# Substitutions in a nanobody against a Burkholderia monooxygenase

The target is antibiotic biosynthesis monooxygenase from Burkholderia.

Target sequence: MIFEIAQIEIQENREQEFERAVAEAKPLIERAPGCHGLRLYRGIEQPSRYRLMVQWESVALHDAFRQTADFQRWRELAGPFFVGPPSVEHVSEVRIAGA

Starting nanobody, numbered sequentially along the chain: QLQLVESGGGLVQPGGSLRLSCAASGFTFSLYAMAWVRQPHGKGLEYIATIESFGLNAWYSDSVKGRFTISRDNAKNTLYLQMNSLKPEDTAMYYCARLPFYFDPTKFDYKGQGTQVTVSS

A model of the two together, with the target as the first chain:
């Protein structure tokens, strides 16, 4: 299991519209083979800046999703709000041992 | 192997137009976001336009917004830049660039040899 972290900057004052577009797109992403869910986070310091967190079984399955009509539809829904291409990276959880 | 070959540059008058092409090979073009970057003589590289892998969304620097149009033909593995209302300040070497799949969209992992655009009376 890995996480995609996508940083998305949107046009100012279009936060609710963008959030509705992501909500409409959520099933397109979640039904992708290897997707285990997503969460959207709105910036506190910069409310037009978001993080989309998607859990994938592997980077390869995320790559495969990017080649689908569902990915194209997600970008048709949400892409018009972007002020530039998202920054995307993948991370794995490090379990931090605690007392 | 991986190649990006730009063409279509030349000398043009202020207010004129040019269309640049970039032929891509050695990788699956349709998977990558692509960009045009330019380098005026004696200056650093400037991103001017970026287009998503399917061509649905594109973004422009303020210096070219409204005058330039980036497009792509994934069936022909070709990236384009239509440049209208050219100004002397647009004089530069223009490069086709492939953006990495992931990470910083202001960086690229490959660029071509470039094509010179000169805007002058």
């Amino acid at each position: 299991m890995i996480f995609e972290i996508a940083q998305i900057e949107i046009q100012e004052n279009r936060e609710q519209e963008f959030e509705r577009a992501v909500a409409e797109a959520k099933p397109l992403i979640e039904r992708a083979p290897g997707c285990h869910g997503l969460r959207l986070y709105r910036g506190i310091e910069q409310p037009s800046r978001y993080r989309l967190m998607v859990q994938w079984e592997s980077v390869a399955l995320h790559d495969a999703f990017r080649q689908t009509a569902d990915f194209q539809r997600w970008r048709e829904l949400a892409g018009p709000f972007f002020v530039g291409p998202p920054s995307v990276e993948h991370v794995s959880e490090v379990r931090i041992a605690g007392a | 192997q991986l190649q990006l070959v730009e063409s279509g540059g030349g000398l043009v008058q202020p207010g004129g137009s040019l269309r640049l092409s970039c032929a891509a090979s050695g990788f699956t073009f349709s998977l990558y976001a692509m960009a045009w970057v330019r380098q005026p003589h004696g200056k650093g590289l400037e991103y001017i336009a970026t287009i998503e892998s399917f061509g649905l969304n594109a973004w422009y620097s303020d210096s070219v917004k409204g005058r330039f149009t980036i497009s792509r033909d994934n069936a022909k593995n070709t990236l384009y830049l239509q440049m209208n209302s050219l100004k002397p300040e647009d004089t530069a070497m223009y490069y086709c660039a492939r953006l990495p799949f992931y990470f910083d969209p202001t960086k690229f992992d490959y660029k071509g040899q470039g094509t010179q655009v000169t805007v002058s009376s």

Every structure and every effect on binding described here comes from computation rather than measurement.

## Step 1: E52D

Does the nanobody bind the target better with E52D?

Prediction: No, worse. Binder Glu52, in the CDR2 loop, forms a salt bridge with Arg75 on a target helix. Aspartate keeps the charge but is one methylene shorter, and the variant cannot be placed reliably on the target, which suggests that reach matters. The starting design remains the parent sequence, the best so far.

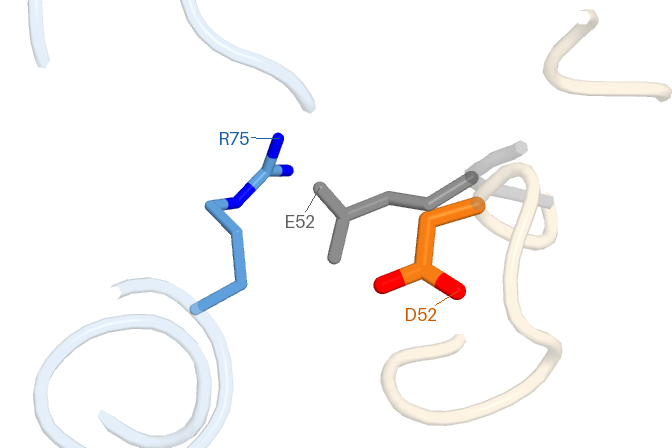
E52D beside target Arg75, with the old side chain in gray, the new one in orange and the target in blue. Dashes in these pictures mark polar contacts in a single prediction; the discussion ignores those that don't recur across predictions.

## Step 2: S53E

Does S53E compromise recognition of the target?

Prediction: No, recognition improves. Binder Ser53 has no consistent partner, whereas Glu53 forms a salt bridge with target Arg75, a likely source of the gain. Elsewhere, the backbone of binder Leu31 gains a hydrogen bond to target Arg66, and binder Phe101 meets target Arg66 and Phe71, while binder Asn57 loses its hydrogen bond to the Arg75 backbone. S53E is carried forward.

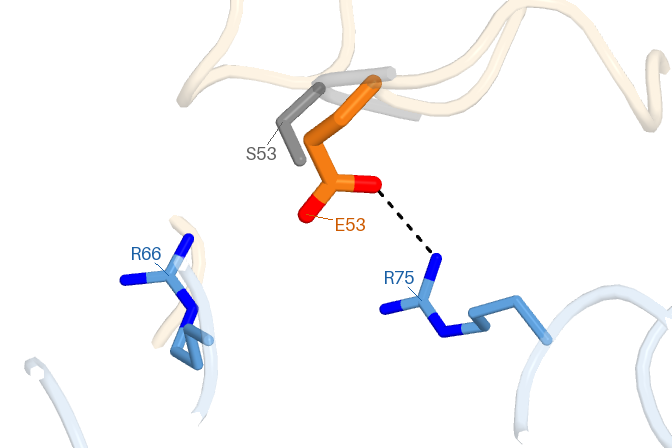
S53E with target Arg66 and Arg75.

## Step 3: W59M

Say we put W59M into the binder. Gain, loss, or no real change in binding?

Prediction: A large loss. Binder Trp59, at the end of CDR2, lies against the target loop from Phe82 to Pro85 and hydrogen-bonds to the Phe82 backbone. Methionine has neither the broad ring nor its NH donor, which may be why no convincing complex emerges. Trp59 stays.

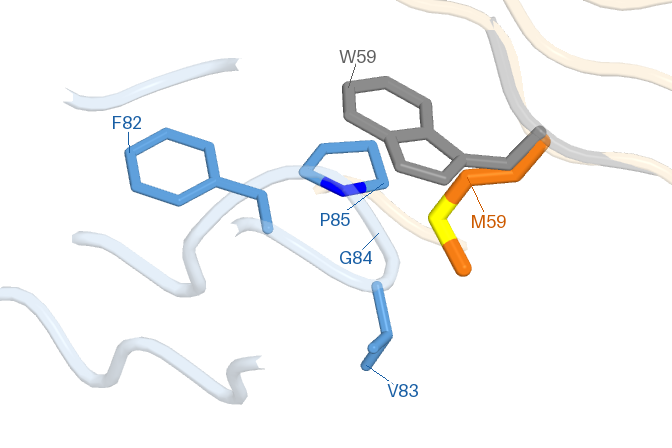
W59M overlaid on the parent's pose, with target Phe82, Val83, Gly84 and Pro85.

## Step 4: F101I

Would one expect the F101I variant to bind less well than the parent sequence?

Prediction: No, better binding is expected. In CDR3, binder Phe101 rests against target Arg66, Phe71 and Val88; Ile101 keeps only Arg66. The hydrogen bond from binder Leu31 to Arg66 also disappears, as does the contact of binder Pro105 with target Ser87. A smaller, branched side chain may fit more easily, but the contacts alone do not explain the gain. F101I joins the parent sequence.

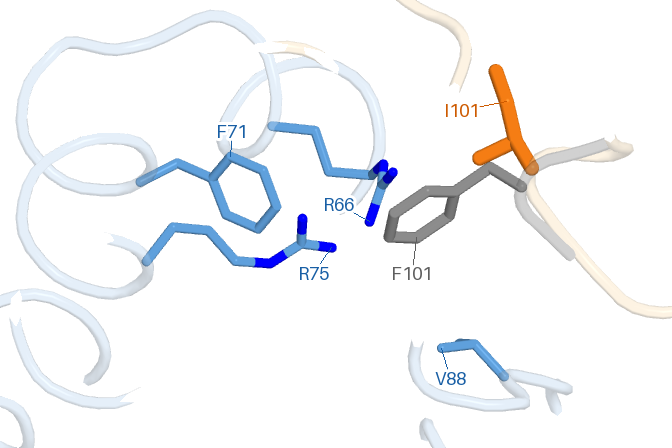
F101I with target Arg66, Phe71, Arg75 and Val88.

## Step 5: F54H

True or false: the F54H variant would outperform the parent sequence in binding.

Prediction: False, it would underperform. Binder Phe54 lies on target Phe71, Gln72 and Arg75. His54 loses Arg75, and binder Ile101 parts from target Arg66. Binder Leu56, Asn57 and Phe103 pick up interactions with target Gln72, Arg75 and Glu89, respectively, without making up the difference. This helical patch seems to prefer the larger, less polar ring, and Phe54 is retained.

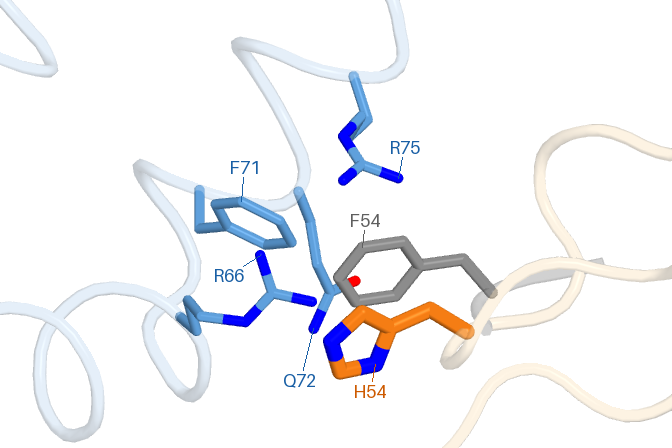
F54H with target Arg66, Phe71, Gln72 and Arg75.

## Step 6: E52Q

Is the target bound better with E52Q?

Prediction: No, far worse. In this parent, binder Glu52 only grazes target Arg75, as does Gln52. Binder Phe103 even gains contact with target Glu89, and binder Pro105 with target Pro85 and Ser87, so the contacts leave the drop unexplained. Losing the negative charge near Arg75 is a plausible cause. The substitution is dropped.

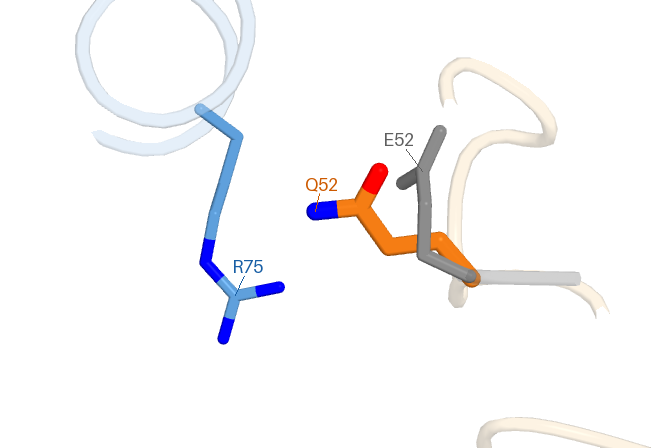
E52Q with target Arg75.

## Step 7: E52Y

Does E52Y compromise recognition of the target?

Prediction: Yes, severely. A bulky, neutral ring replaces the binder's carboxylate near target Arg75, and the variant finds no dependable binding arrangement. Together with the aspartate and glutamine variants, this suggests that the position needs both the charge and the length of glutamate. Glu52 stays.

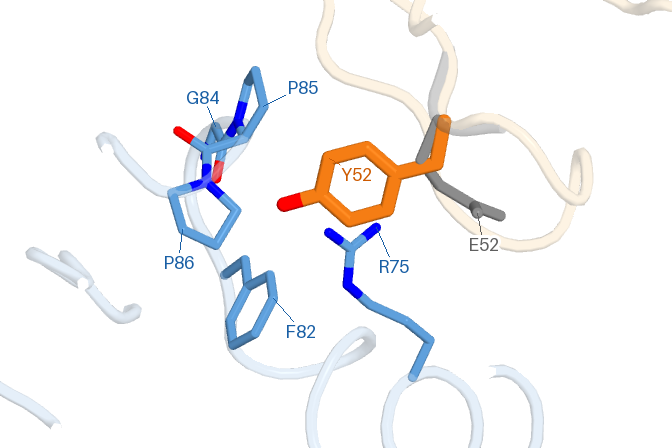
E52Y overlaid on the parent's pose, with target Arg75, Phe82, Gly84, Pro85 and Pro86.

## Step 8: W59A

Suppose the binder carries W59A. Gain, loss, or no real change in binding?

Prediction: A large loss. Alanine removes the ring with which binder Trp59 covers target Phe82 to Pro85 and bonds to the Phe82 backbone. As with methionine, the nanobody's placement becomes uncertain, pointing to a need for the indole itself. The parent sequence is unchanged.

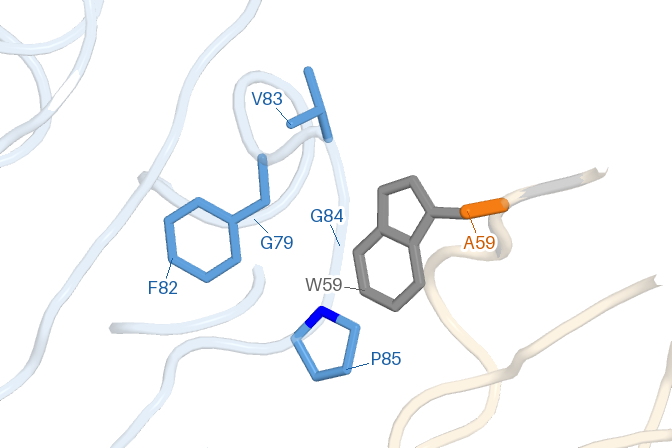
W59A overlaid on the parent's pose, with target Gly79 and Phe82 to Pro85.

## Step 9: T50V

Would one anticipate weaker binding from T50V than from the parent sequence?

Prediction: No, comparable binding is anticipated. Threonine and valine are similar in shape, and either rests on target Pro85, so the hydroxyl appears dispensable. Added contacts from binder Phe103 to target Glu89, and from binder Pro105 to target Pro85 and Ser87, bring no clear benefit. Thr50 is kept.

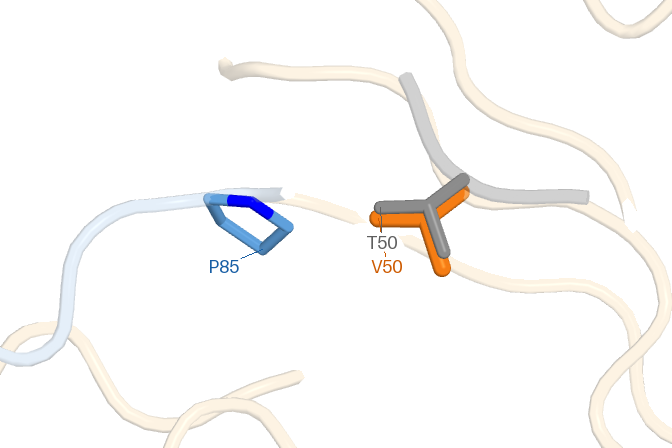
T50V with target Pro85.

## Step 10: Y102D

True or false: the Y102D variant would bind better than the parent sequence.

Prediction: False, it would fall far short. Binder Tyr102 spans target His62, Asp63 and Arg66 on a helix and Val88 and His90 on a strand, and hydrogen-bonds to Asp63. The variant yields no trustworthy complex. Aspartate probably leaves that space unfilled and may be repelled by Asp63. Tyr102 stays.

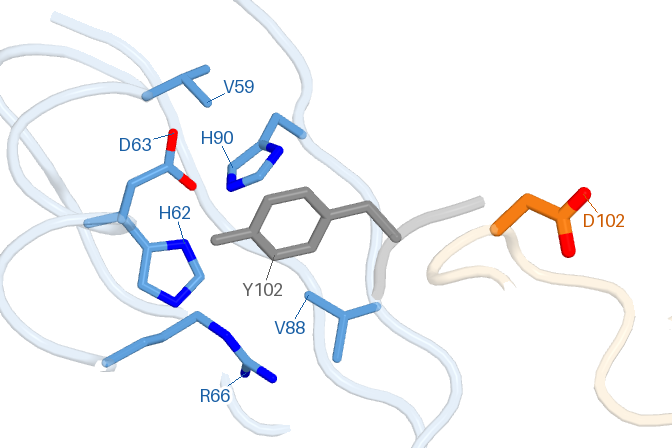
Y102D overlaid on the parent's pose, with target Val59, His62, Asp63, Arg66, Val88 and His90.

## Step 11: F103Y

Does the nanobody bind better with F103Y?

Prediction: No, about the same. Binder residue 103 makes a backbone-to-backbone hydrogen bond with target Val88 whichever ring it carries. The added hydroxyl finds no partner on the target, and the substitution is not adopted.

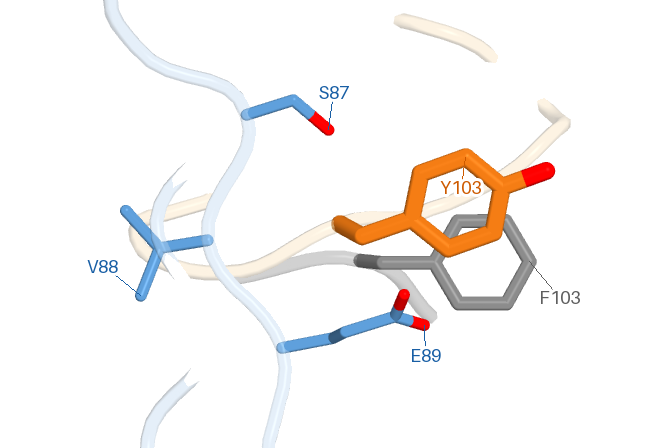
F103Y with target Ser87, Val88 and Glu89.

## Step 12: F103G

Is recognition of the target compromised by F103G?

Prediction: No, recognition improves. Binder Gly103 preserves the main-chain bond to target Val88, and binder Pro105 now settles on target Pro85 and Ser87. Glycine's small size or backbone freedom may let CDR3 lie more comfortably along the target strand. F103G is carried forward.

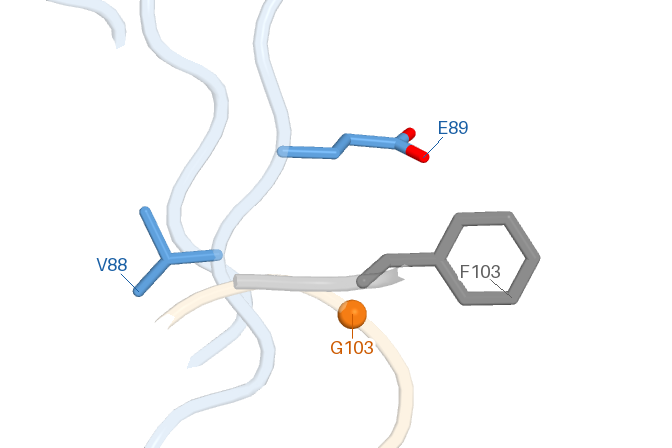
F103G with target Val88 and Glu89.

## Step 13: P105G

Say we introduce P105G. Gain, loss, or no real change in binding?

Prediction: No real change. The ring of binder Pro105 sits against target Pro85 and Ser87, whereas Gly105 offers a backbone hydrogen bond to Ser87. The new bond may roughly offset the lost packing. Pro105 is retained.

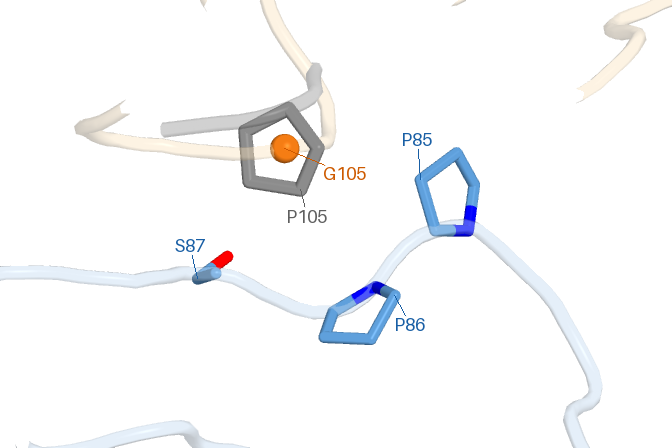
P105G with target Pro85, Pro86 and Ser87.

## Step 14: G103I

Would one expect the G103I variant to bind less well than the parent sequence?

Prediction: Yes, weaker binding is expected. Binder Ile103 keeps the main-chain bond to target Val88, and its backbone adds a hydrogen bond to target Ser87, so the contacts do not account for the loss. A branched side chain may hinder a loop shape that glycine adopts easily. Gly103 stays.

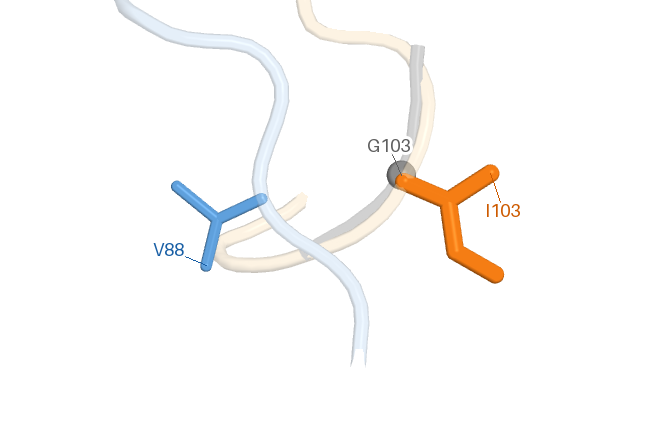
G103I with target Val88.

## Step 15: E53D

True or false: the E53D variant would outperform the parent sequence in binding.

Prediction: False, it would underperform. In this parent, binder Glu53 forms salt bridges with target Arg66 and Arg75. Asp53 only brushes these arginines and target Phe71, and binder Ile101 loses contact with Arg66. The charge is unchanged, so shorter reach is the likely problem. Glu53 is kept.

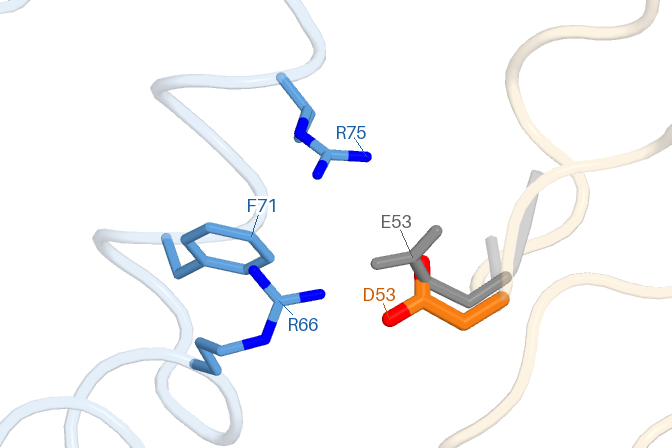
E53D with target Arg66, Phe71 and Arg75.

## Step 16: N57D

Does N57D make the nanobody bind the target better?

Prediction: No, about the same. Binder Asn57 and the similarly shaped aspartate both lie against target Gly79, and binder Leu56 gains contact with target Arg75. The new charge forms no salt bridge, so shape may matter more here. The parent sequence keeps Asn57.

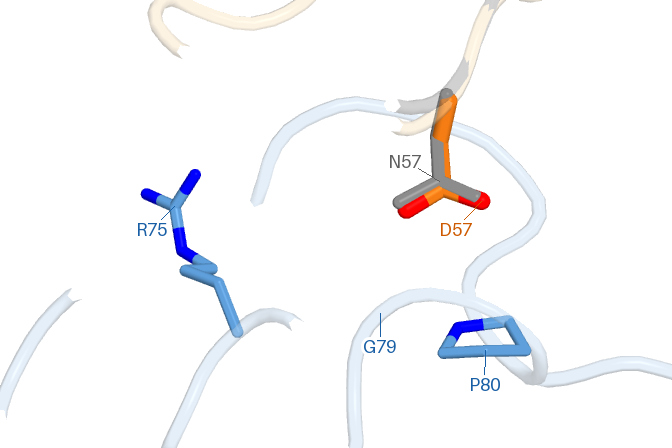
N57D with target Arg75, Gly79 and Pro80.

## Step 17: G103R

Does G103R compromise recognition of the target?

Prediction: Yes, recognition suffers. The backbone of binder Arg103 still bonds to target Val88 and now also to Ser87, while binder Pro105 adds contact with target Pro86. These contacts do not explain the decline. Aromatic, branched and charged residues all trail glycine here, consistent with a preference for a small, flexible residue. Gly103 remains.

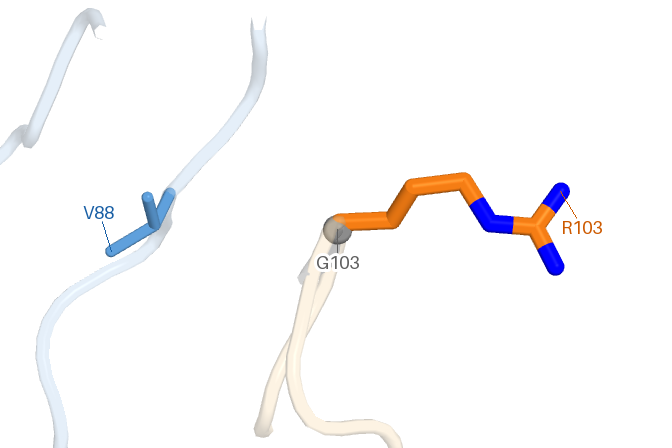
G103R with target Val88.

## Step 18: L31I

Suppose we make L31I. Gain, loss, or no real change in binding?

Prediction: No real change. Binder Leu31, in CDR1, leans on target Gln67, which its isomer isoleucine scarcely reaches. That contact therefore seems to contribute little. L31I is not adopted.

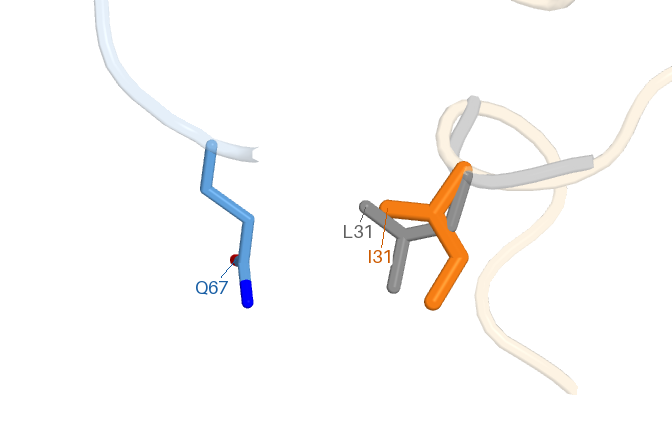
L31I with target Gln67.

## The resulting design

The best design in the series carries S53E/F101I/F103G. It is predicted to bind far better than the starting nanobody, and its interface is modelled with confidence.

Final sequence: QLQLVESGGGLVQPGGSLRLSCAASGFTFSLYAMAWVRQPHGKGLEYIATIEEFGLNAWYSDSVKGRFTISRDNAKNTLYLQMNSLKPEDTAMYYCARLPIYGDPTKFDYKGQGTQVTVSS

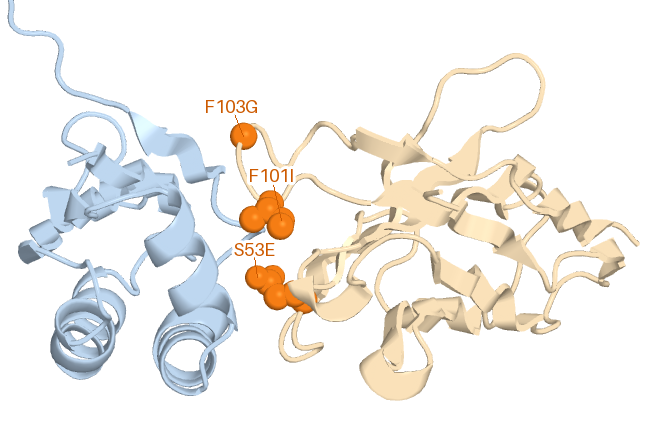
The whole final complex, with the target in pale blue, the binder in pale orange and the S53E/F101I/F103G positions as orange spheres.

## What this target wants from a binder

The predictions favor long acidic side chains facing the target's helical arginines: binder Glu52 pairs with Arg75, and binder Glu53 with Arg66 and Arg75. Aspartate is disfavored at either position, as are neutral glutamine and tyrosine at 52.

They also favor large aromatic residues in the binder, with Trp59 on the target's Phe82 to Pro85 loop, Tyr102 between its His62 helix and Val88 strand, and Phe54 against its Phe71, Gln72 and Arg75. The smaller replacements tried all fare worse, especially at 59 and 102.

Elsewhere in CDR3, less bulk is preferred. Isoleucine ranks above phenylalanine at binder position 101, and glycine ranks highest at 103, where the backbone supplies the bond to target Val88. Binder positions 31, 50, 57 and 105 each tolerate the substitution tried, with no predicted gain in binding.